Side-chain replacements in a minibinder against a pyridoxamine 5'-phosphate oxidase domain protein

The target is Pyridoxamine 5'-phosphate oxidase N-terminal domain-containing protein.

Target sequence: MNDVVKFLQDSPIQYLATVGSDNKAKCRPFTFVGEIDEKLWFCTDNQHEAYMDMQYNPWIEFAGPGSENSWMRLSGKAVFEENMEAKKICLSVPLVKEYYKTADNPALAVFYLADAHAQIADMYENSPKRYDL

Starting binder sequence: SMSEEERKEIKEFYDKEAEELEKEIEEKAEEVRAKGASDKETREAVRPIMRDLQRLLAIYLMIMQ

Structure prediction before any mutation:
């Protein structure tokens, strides 16, 4: 498991930045689904602002704290693609299952990051660690 | 978008799940401290349950957007 996947698993709450159709920054809490075939997958609702923003401009960035005064920036291009494995992982969470019920729910959308780059930094190291994904 | 009834149902589900996880954290902390765990050892023992609670919150916030 690479350092980026471990960071996301260990620190579930991350914040997703998007560009709205008004060309302004928007940000909200988000969480990671998992790594499938060496891609980082996420889920969202196609009725939410984040989804609309990513259709307008797919270049996004996650940021959030980790353990021991660390933090990560993870950027890339959101690519929406049907993936039943990703949807099933998302639905394995009881709260997601309670609301969306099945993988056939048209509102449930999954995407992966293409051209992804990550930077993990803390207060103790002289420079951040960088990753091309 | 989510109806008011759906929002109420999801919040009640979240509240119940969160309460159960919080209880598990308290019980785990009591268990390991009774066996002589240090503060550091206690934090390590409850950390997996704390991550589950954090994930539940993140997903709740995503759904409720």
């Amino acid at each position: 498991m690479n350092d980026v996947v471990k960071f996301l698993q260990d620190s579930p709450i991350q914040y997703l930045a998007t560009v709205g159709s008004d060309n302004k920054a928007k940000c909200r809490p988000f969480t990671f689904v998992g790594e499938i075939d060496e891609k980082l997958w996420f889920c969202t609702d196609n009725q939410h602002e984040a989804y609309m923003d990513m259709q307008y401009n797919p270049w996004i960035e996650f940021a959030g704290p980790g353990s021991e005064n660390s933090w990560m920036r993870l950027s890339g291009k959101a690519v929406f693609e049907e993936n039943m494995e990703a949807k099933k992982i998302c639905l394995s969470v009881p709260l997601v299952k309670e609301y969306y019920k099945t993988a056939d729910n048209p509102a449930l959308a999954v995407f992966y990051l293409a051209d992804a780059h990550a930077q993990i930094a803390d207060m103790y190291e002289n420079s951040p660690k960088r990753y091309d994904l | 978008s989510m109806s008011e009834e759906e929002r109420k149902e999801i919040k009640e589900f979240y509240d119940k799940e969160a309460e159960e996880l919080e209880k598990e954290i308290e019980e785990k902390a009591e268990e390991v401290r009774a066996k002589g765990a240090s503060d550091k050892e206690t934090r390590e023992a409850v950390r997996p349950i704390m991550r589950d609670l954090q994930r539940l919150l993140a997903i709740y916030l995503m759904i409720m957007q």

All structures here, and the binding outcomes drawn from them, are computed rather than measured.

Against the starting design, Glu9Arg + Arg51Ile likely wins on predicted binding. On the binder's first helix, Glu9 has no stable partner, whereas Arg9 forms a salt bridge with target Glu98, despite lying near the like-charged target Lys101. On the second helix, Ile51 gives up a salt bridge to target Asp10 but rests against both that residue and target Pro12. Either the new charge pair or the added nonpolar contact could account for the gain. Both replacements enter the running best.

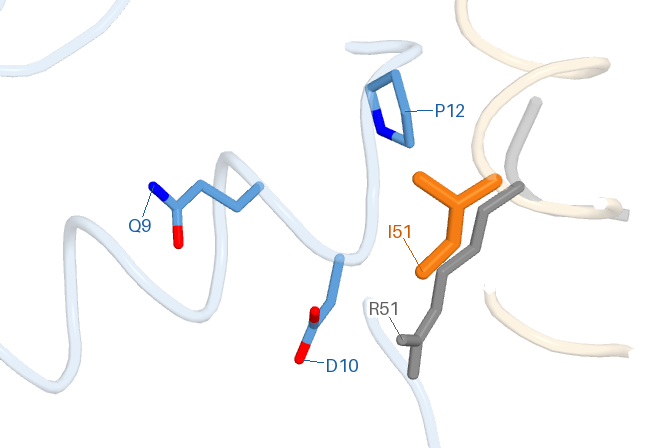
Arg51Ile beside target Gln9, Asp10 and Pro12, with the old side chain gray, the new one orange and target residues blue. Only one of the repeated predictions is pictured each time, with dashes for its possible hydrogen bonds; the text counts only contacts that most of the models share.

With Met2Ile + Arg9Ile + Arg55Gln, the modelled association with the target seems to deteriorate. Binder position 2, in the opening loop, still meets target Tyr99, and position 55 still meets target Pro12. Ile9, however, only grazes target Glu98 and cannot pair with its charge, so the lost salt bridge is a plausible cause. The mutant is dropped.

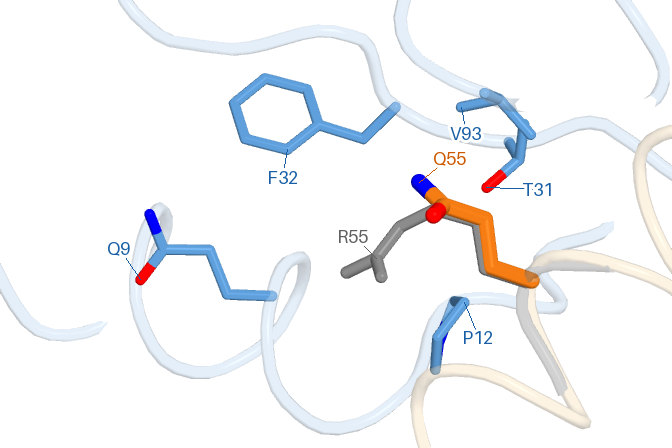
Arg55Gln with target Gln9, Pro12, Thr31, Phe32 and Val93.

Honestly, the Arg47Pro + Ile59Arg + Leu61Met mutant looks like a step backward in the prediction. Binder Ile59 lies against target Thr31, Val93, Leu95 and Val96, and arginine loses Leu95 and Val96, suggesting that a charge fits this greasy patch poorly. Pro47 removes a salt bridge to target Asp10 and may strain the second helix, while Met61 keeps the contact with target Pro29. None is kept.

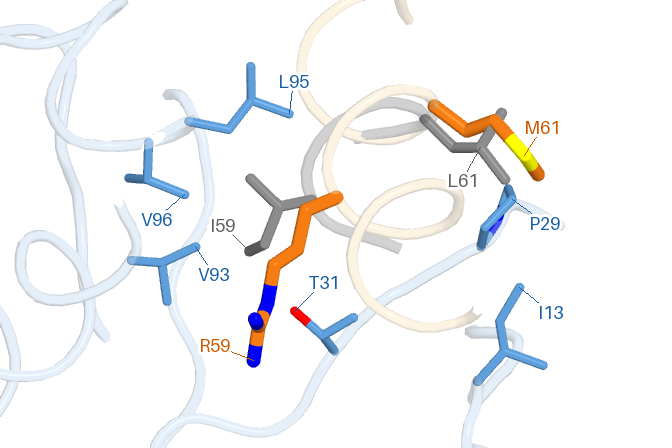
Ile59Arg and Leu61Met near target Pro29, Thr31, Val93, Leu95 and Val96.

The Glu6Lys + Arg9Gln + Tyr14Gln + Glu17Leu variant is predicted to bind worse. Binder Gln9 loses the salt bridge to target Glu98, and Lys6, still against target Tyr99, brings a positive charge near target Lys101. These electrostatic costs may outweigh the closer fit of binder Gln14 against target Leu95. Binder Leu17 only skims the surface. The running best stands.

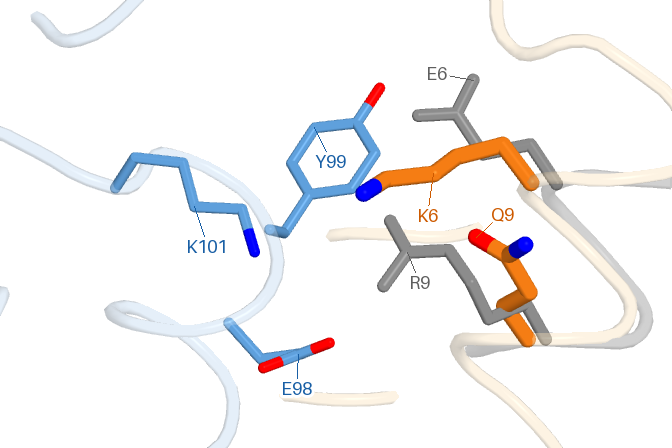
Glu6Lys and Arg9Gln with target Glu98, Tyr99 and Lys101.

Against the running best, Leu56Ala + Ala58Val + Met62Gln likely wins on computed binding. Where binder Ala58 reaches only target Ile13, the larger valine also meets Pro29, Phe30 and Thr31, apparently filling spare room. Binder Met62 touches target Cys43 and hydrogen bonds through its own backbone to target His48; Gln62 instead lies against target Phe30 and bonds to the target backbone at Thr31 and Cys43. Ala56 largely withdraws from target Leu95. All three are carried forward, their separate contributions unknown.

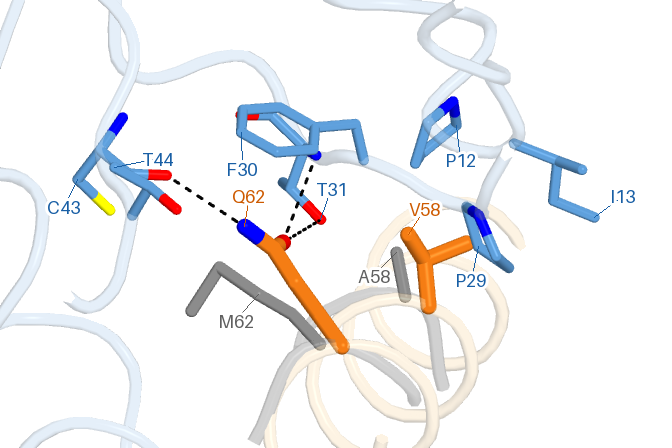
Ala58Val and Met62Gln among target Ile13, Pro29, Phe30, Thr31 and Cys43.

With Lys11Glu + Asp15Glu + Lys35Gln + Ile59Val, the predicted association seems to improve. Only binder position 59 is at the interface, where valine keeps target Val93, Leu95 and Val96 and lets go of Thr31. The smaller side chain may sit more comfortably, or the first-helix changes may act through overall charge or helix stability, but the contacts do not settle it. All four join the running best.

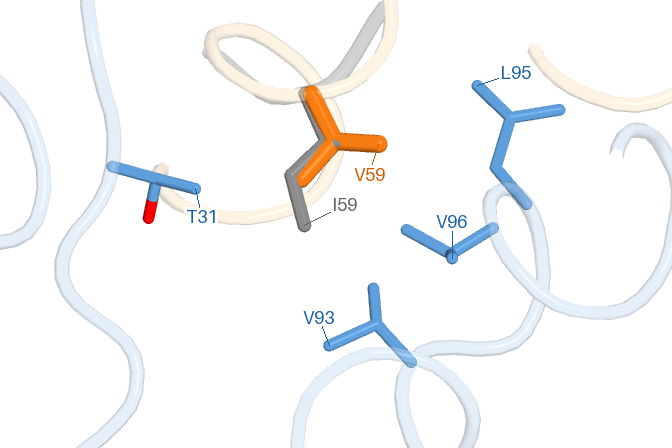
Ile59Val beside target Thr31, Val93, Leu95 and Val96.

The Arg9Ile + Ile10Leu + Gln62Leu mutant looks like a step backward in the model. Binder Ile9 forfeits the salt bridge to target Glu98, and Leu62 has no amide to bond with the backbone of target Thr31. Leu62 reaches target Pro29 as binder Leu61 loses it, and Leu10 adds contact with target Glu98. The new packing seems not to repay the polar losses, and the mutant is set aside.

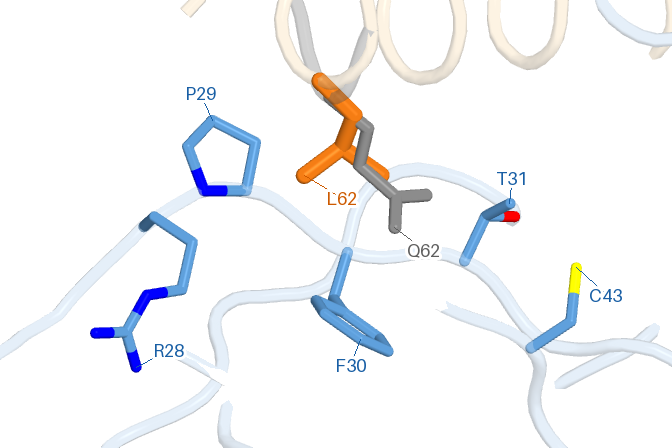
Gln62Leu with target Pro29, Phe30, Thr31 and Cys43.

The Ser1Pro + Ile10Val variant is expected to bind about as well as the running best. The binder's first residue only brushes target Gln47 in either form, and Val10 covers target Leu95 and Tyr99 as isoleucine does. A slightly smaller branched side chain appears sufficient here, but neither replacement is adopted.

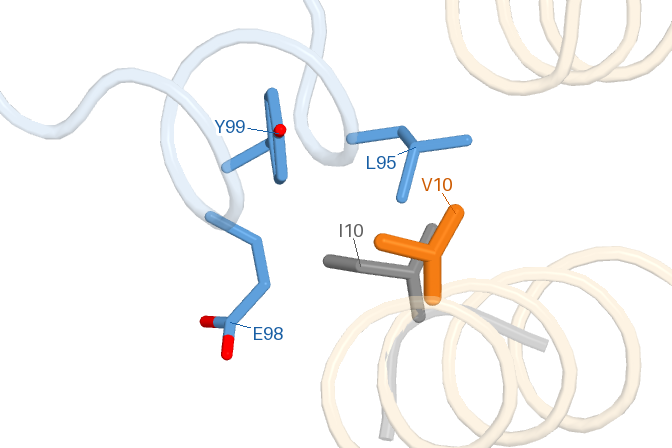
Ile10Val near target Leu95, Glu98 and Tyr99.

Against the running best, Arg9Lys + Gln35Lys + Ile51Arg + Val59Ile likely loses on predicted binding. Binder Lys9 preserves the salt bridge to target Glu98, Arg51 restores one to target Asp10, and Ile59 regains target Thr31. Apart from binder Arg55 leaving target Val93, the contacts offer little explanation. Three of the replacements undo earlier accepted ones, but none can be singled out, and all are discarded.

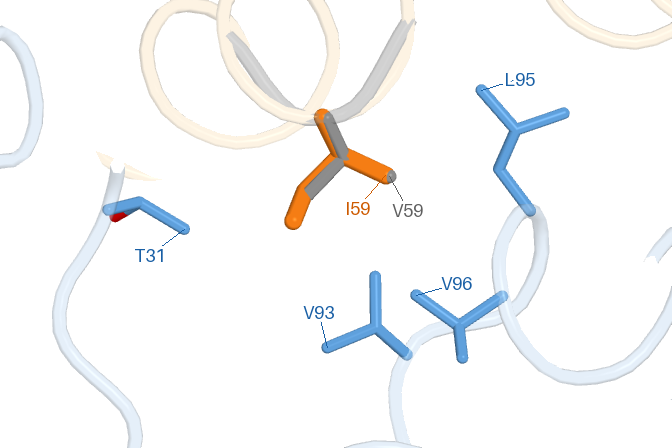
Val59Ile among target Thr31, Val93, Leu95 and Val96.

With Arg55Phe + Val58Thr + Tyr60Phe + Gln62His, the computed association seems to deteriorate. The more polar binder Thr58 loses target Ile13 and Phe30, Phe60 loosens from target Leu95, and Val59 slips off target Val96. Binder Phe55 adds target Thr31, and His62 bonds to the target backbone at Pro29 instead of Thr31. Thinner nonpolar packing is a reasonable reading, and the running best is unchanged.

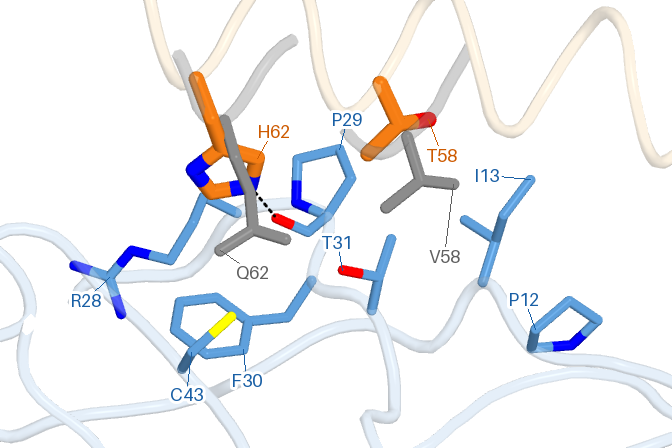
Val58Thr and Gln62His with target Ile13, Pro29, Phe30 and Thr31.

Honestly, the Gln54Trp + Arg55Thr mutant looks like a wash in the prediction. Binder Trp54 lies on target Pro12 and Ile13 just as glutamine does, so the large ring finds no new partner. Thr55 keeps target Val93 and gives up Pro12. Both positions seem tolerant, unless the effects cancel, and neither replacement is kept.

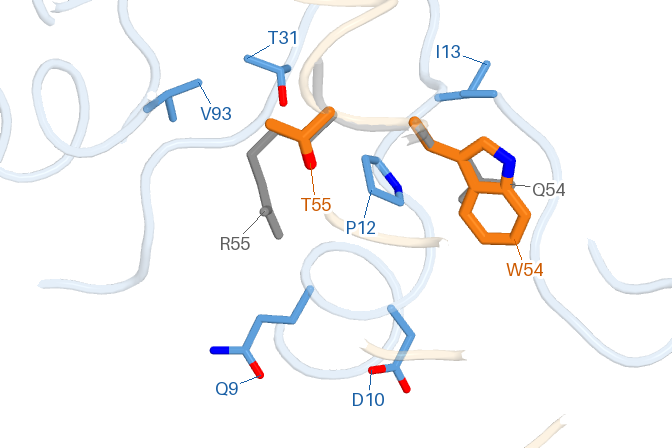
Gln54Trp and Arg55Thr beside target Pro12, Ile13 and Val93.

For the Ile51Arg + Gln62Met variant, predicted binding is about the same. Binder Arg51 adds a salt bridge to target Asp10 while still touching Pro12, and Met62 stays on target Phe30 without the hydrogen bond to Thr31. One polar interaction may offset the other, or neither may matter much. The running best keeps Ile51 and Gln62.

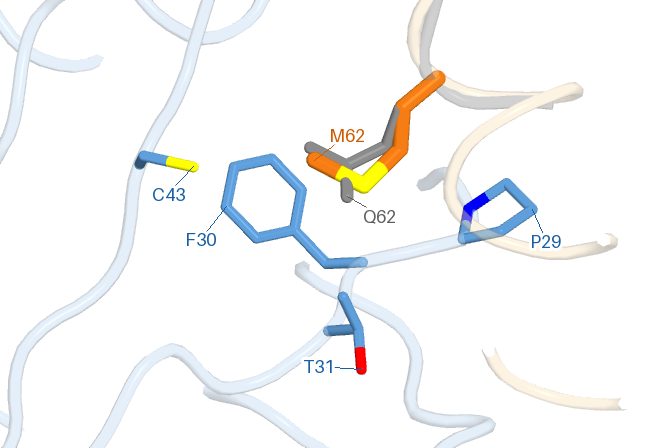
Gln62Met near target Pro29, Phe30, Thr31 and Cys43.

Against the running best, Tyr14Arg + Tyr60His likely loses on modelled binding. Binder Arg14 still grazes target Leu95 and His60 still rests on it, while binder Glu17 loses target Pro94 and Gln65 gains target Arg28. These shifts explain little, though the tyrosines may give the target's leucine a less polar setting or help hold the binder's helices together. Both tyrosines stay.

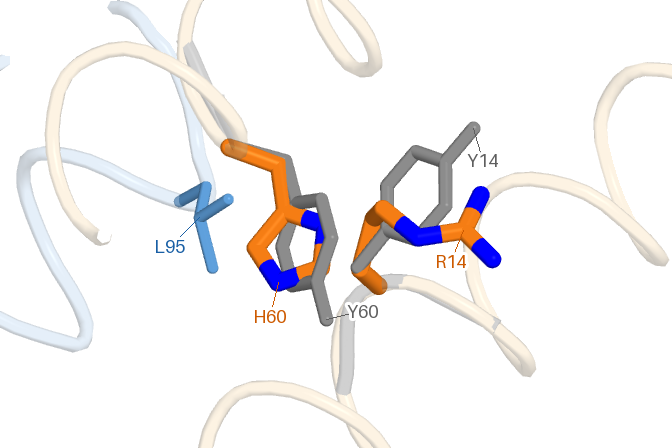
Tyr60His and Tyr14Arg with target Leu95.

With Arg9Glu + Phe13Leu + Tyr14Gln + Tyr60Arg, the predicted association seems to deteriorate sharply. Reversing the charge at binder position 9 removes the salt bridge to target Glu98. Leu13 loses the phenyl ring's contacts with target Pro94 and Leu95, and Arg60 hardly reaches Leu95, although Gln14 now meets it. Binder Val59 and Ile63 also lose target Val96 and Tyr100, respectively. The hold on this helical part of the target appears broadly eroded, despite a salt bridge gained between binder Arg47 and target Asp10. Nothing is retained.

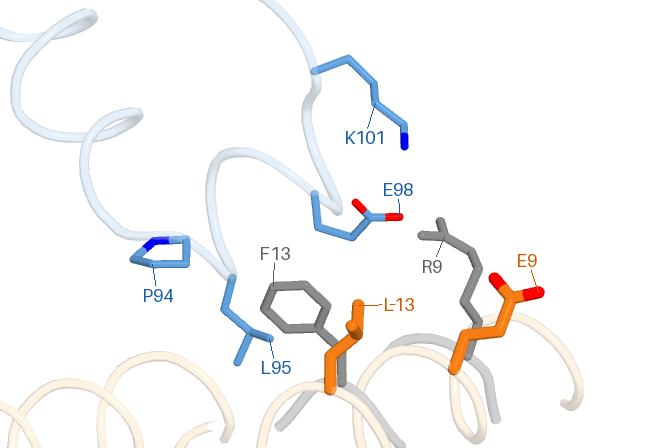
Phe13Leu and Arg9Glu beside target Pro94, Leu95, Glu98 and Lys101.

The Glu5Lys + Lys8Arg + Gln54Glu mutant looks like a wash in the model. Binder positions 5 and 8 have no lasting contact before or after, and Glu54 lies against target Pro12 and Ile13 like the similarly shaped glutamine. Charge seems to matter little at these sites, and the running best stands.

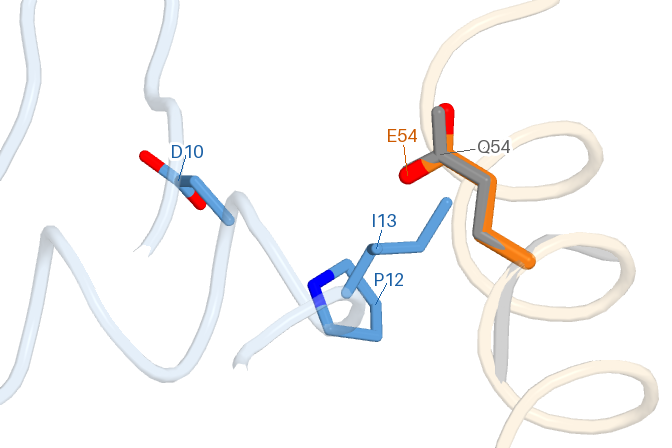
Gln54Glu with target Asp10, Pro12 and Ile13.

The Phe13Met + Glu17Asp + Arg47His variant is computed to bind worse. Binder Met13 still meets target Pro94, Leu95 and Glu98, but a flexible chain may support this region less well than a ring. The shorter Asp17 only skims target Pro94, and position 47 remains peripheral. Nearby packing rearranges: binder Ile10 and Tyr60 leave target Leu95 as Tyr14 closes on it, and Ile63 leaves target Tyr100. The mutant is dropped.

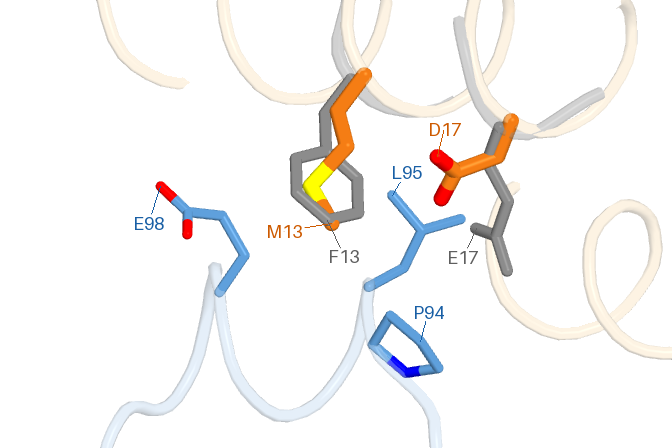
Phe13Met and Glu17Asp near target Pro94, Leu95 and Glu98.

Against the running best, Phe13Tyr + Ile51Val likely ties on predicted binding. Binder Tyr13 keeps an aromatic ring against target Pro94, Leu95 and Glu98, and Val51 keeps target Asp10 and Pro12. Conserved shape and chemistry probably explain the tie. Neither is carried forward.

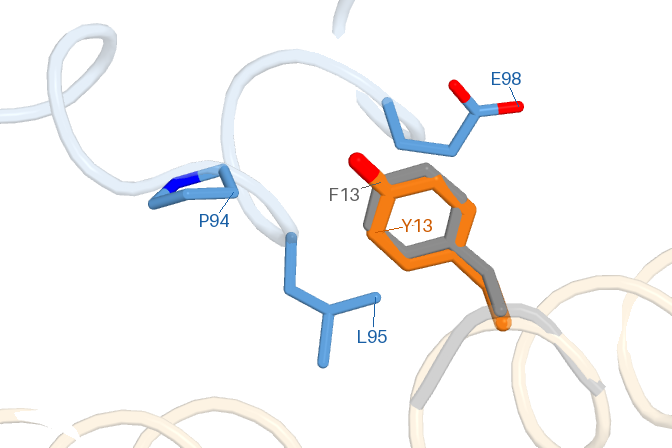
Phe13Tyr beside target Pro94, Leu95 and Glu98.

With Gln54Trp + Gln62His + Gln65Val, the modelled association seems to deteriorate. Binder Trp54 retains target Pro12 and Ile13. His62 trades the hydrogen bond to the backbone of target Thr31 for one to target Thr44, and Val65, at the binder's tail, loses target His48. Since Trp54 also appears in a tied mutant, positions 62 and 65 are the likelier causes. The replacements are discarded.

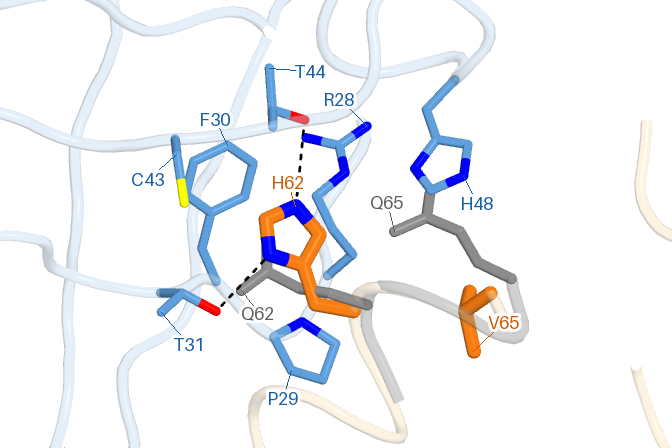
Gln62His and Gln65Val with target Phe30, Thr31, Thr44 and His48.

The best design overall is the sixth mutant, which carries Glu9Arg + Lys11Glu + Asp15Glu + Lys35Gln + Arg51Ile + Leu56Ala + Ala58Val + Ile59Val + Met62Gln relative to the start. It is predicted to bind far better than the starting design, and its interface is modelled with confidence.

Final binder sequence: SMSEEERKRIEEFYEKEAEELEKEIEEKAEEVRAQGASDKETREAVRPIMIDLQRALVVYLQIMQ

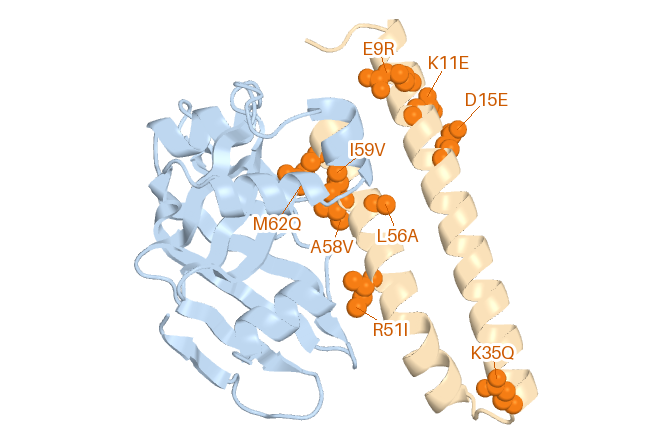
The whole final complex, with the target pale blue, the binder pale orange and side chains that differ from the start as orange spheres.

The predictions favor a binder that surrounds target Leu95 and its neighbors with largely nonpolar side chains: isoleucine or valine at binder position 10, phenylalanine or tyrosine at 13, valine at 59, tyrosine at 60 and isoleucine at 63, the last never varied. At the edge of this patch they favor binder Arg9 paired with target Glu98. Every mutant that replaces this arginine fares worse, even with lysine, though always alongside other changes.

Against target Ile13 and Pro29 through Thr31, the predictions favor valine at binder position 58 and glutamine at 62, with methionine at 62 tolerated in the company of Arg51. Binder positions 51 and 54, beside target Pro12, accept varied side chains. The changes to avoid, judging from mutants that each combine several, are a neutral or acidic residue at 9, loss of the rings at 13, 14 and 60, threonine at 58, arginine at 59, and histidine or leucine at 62.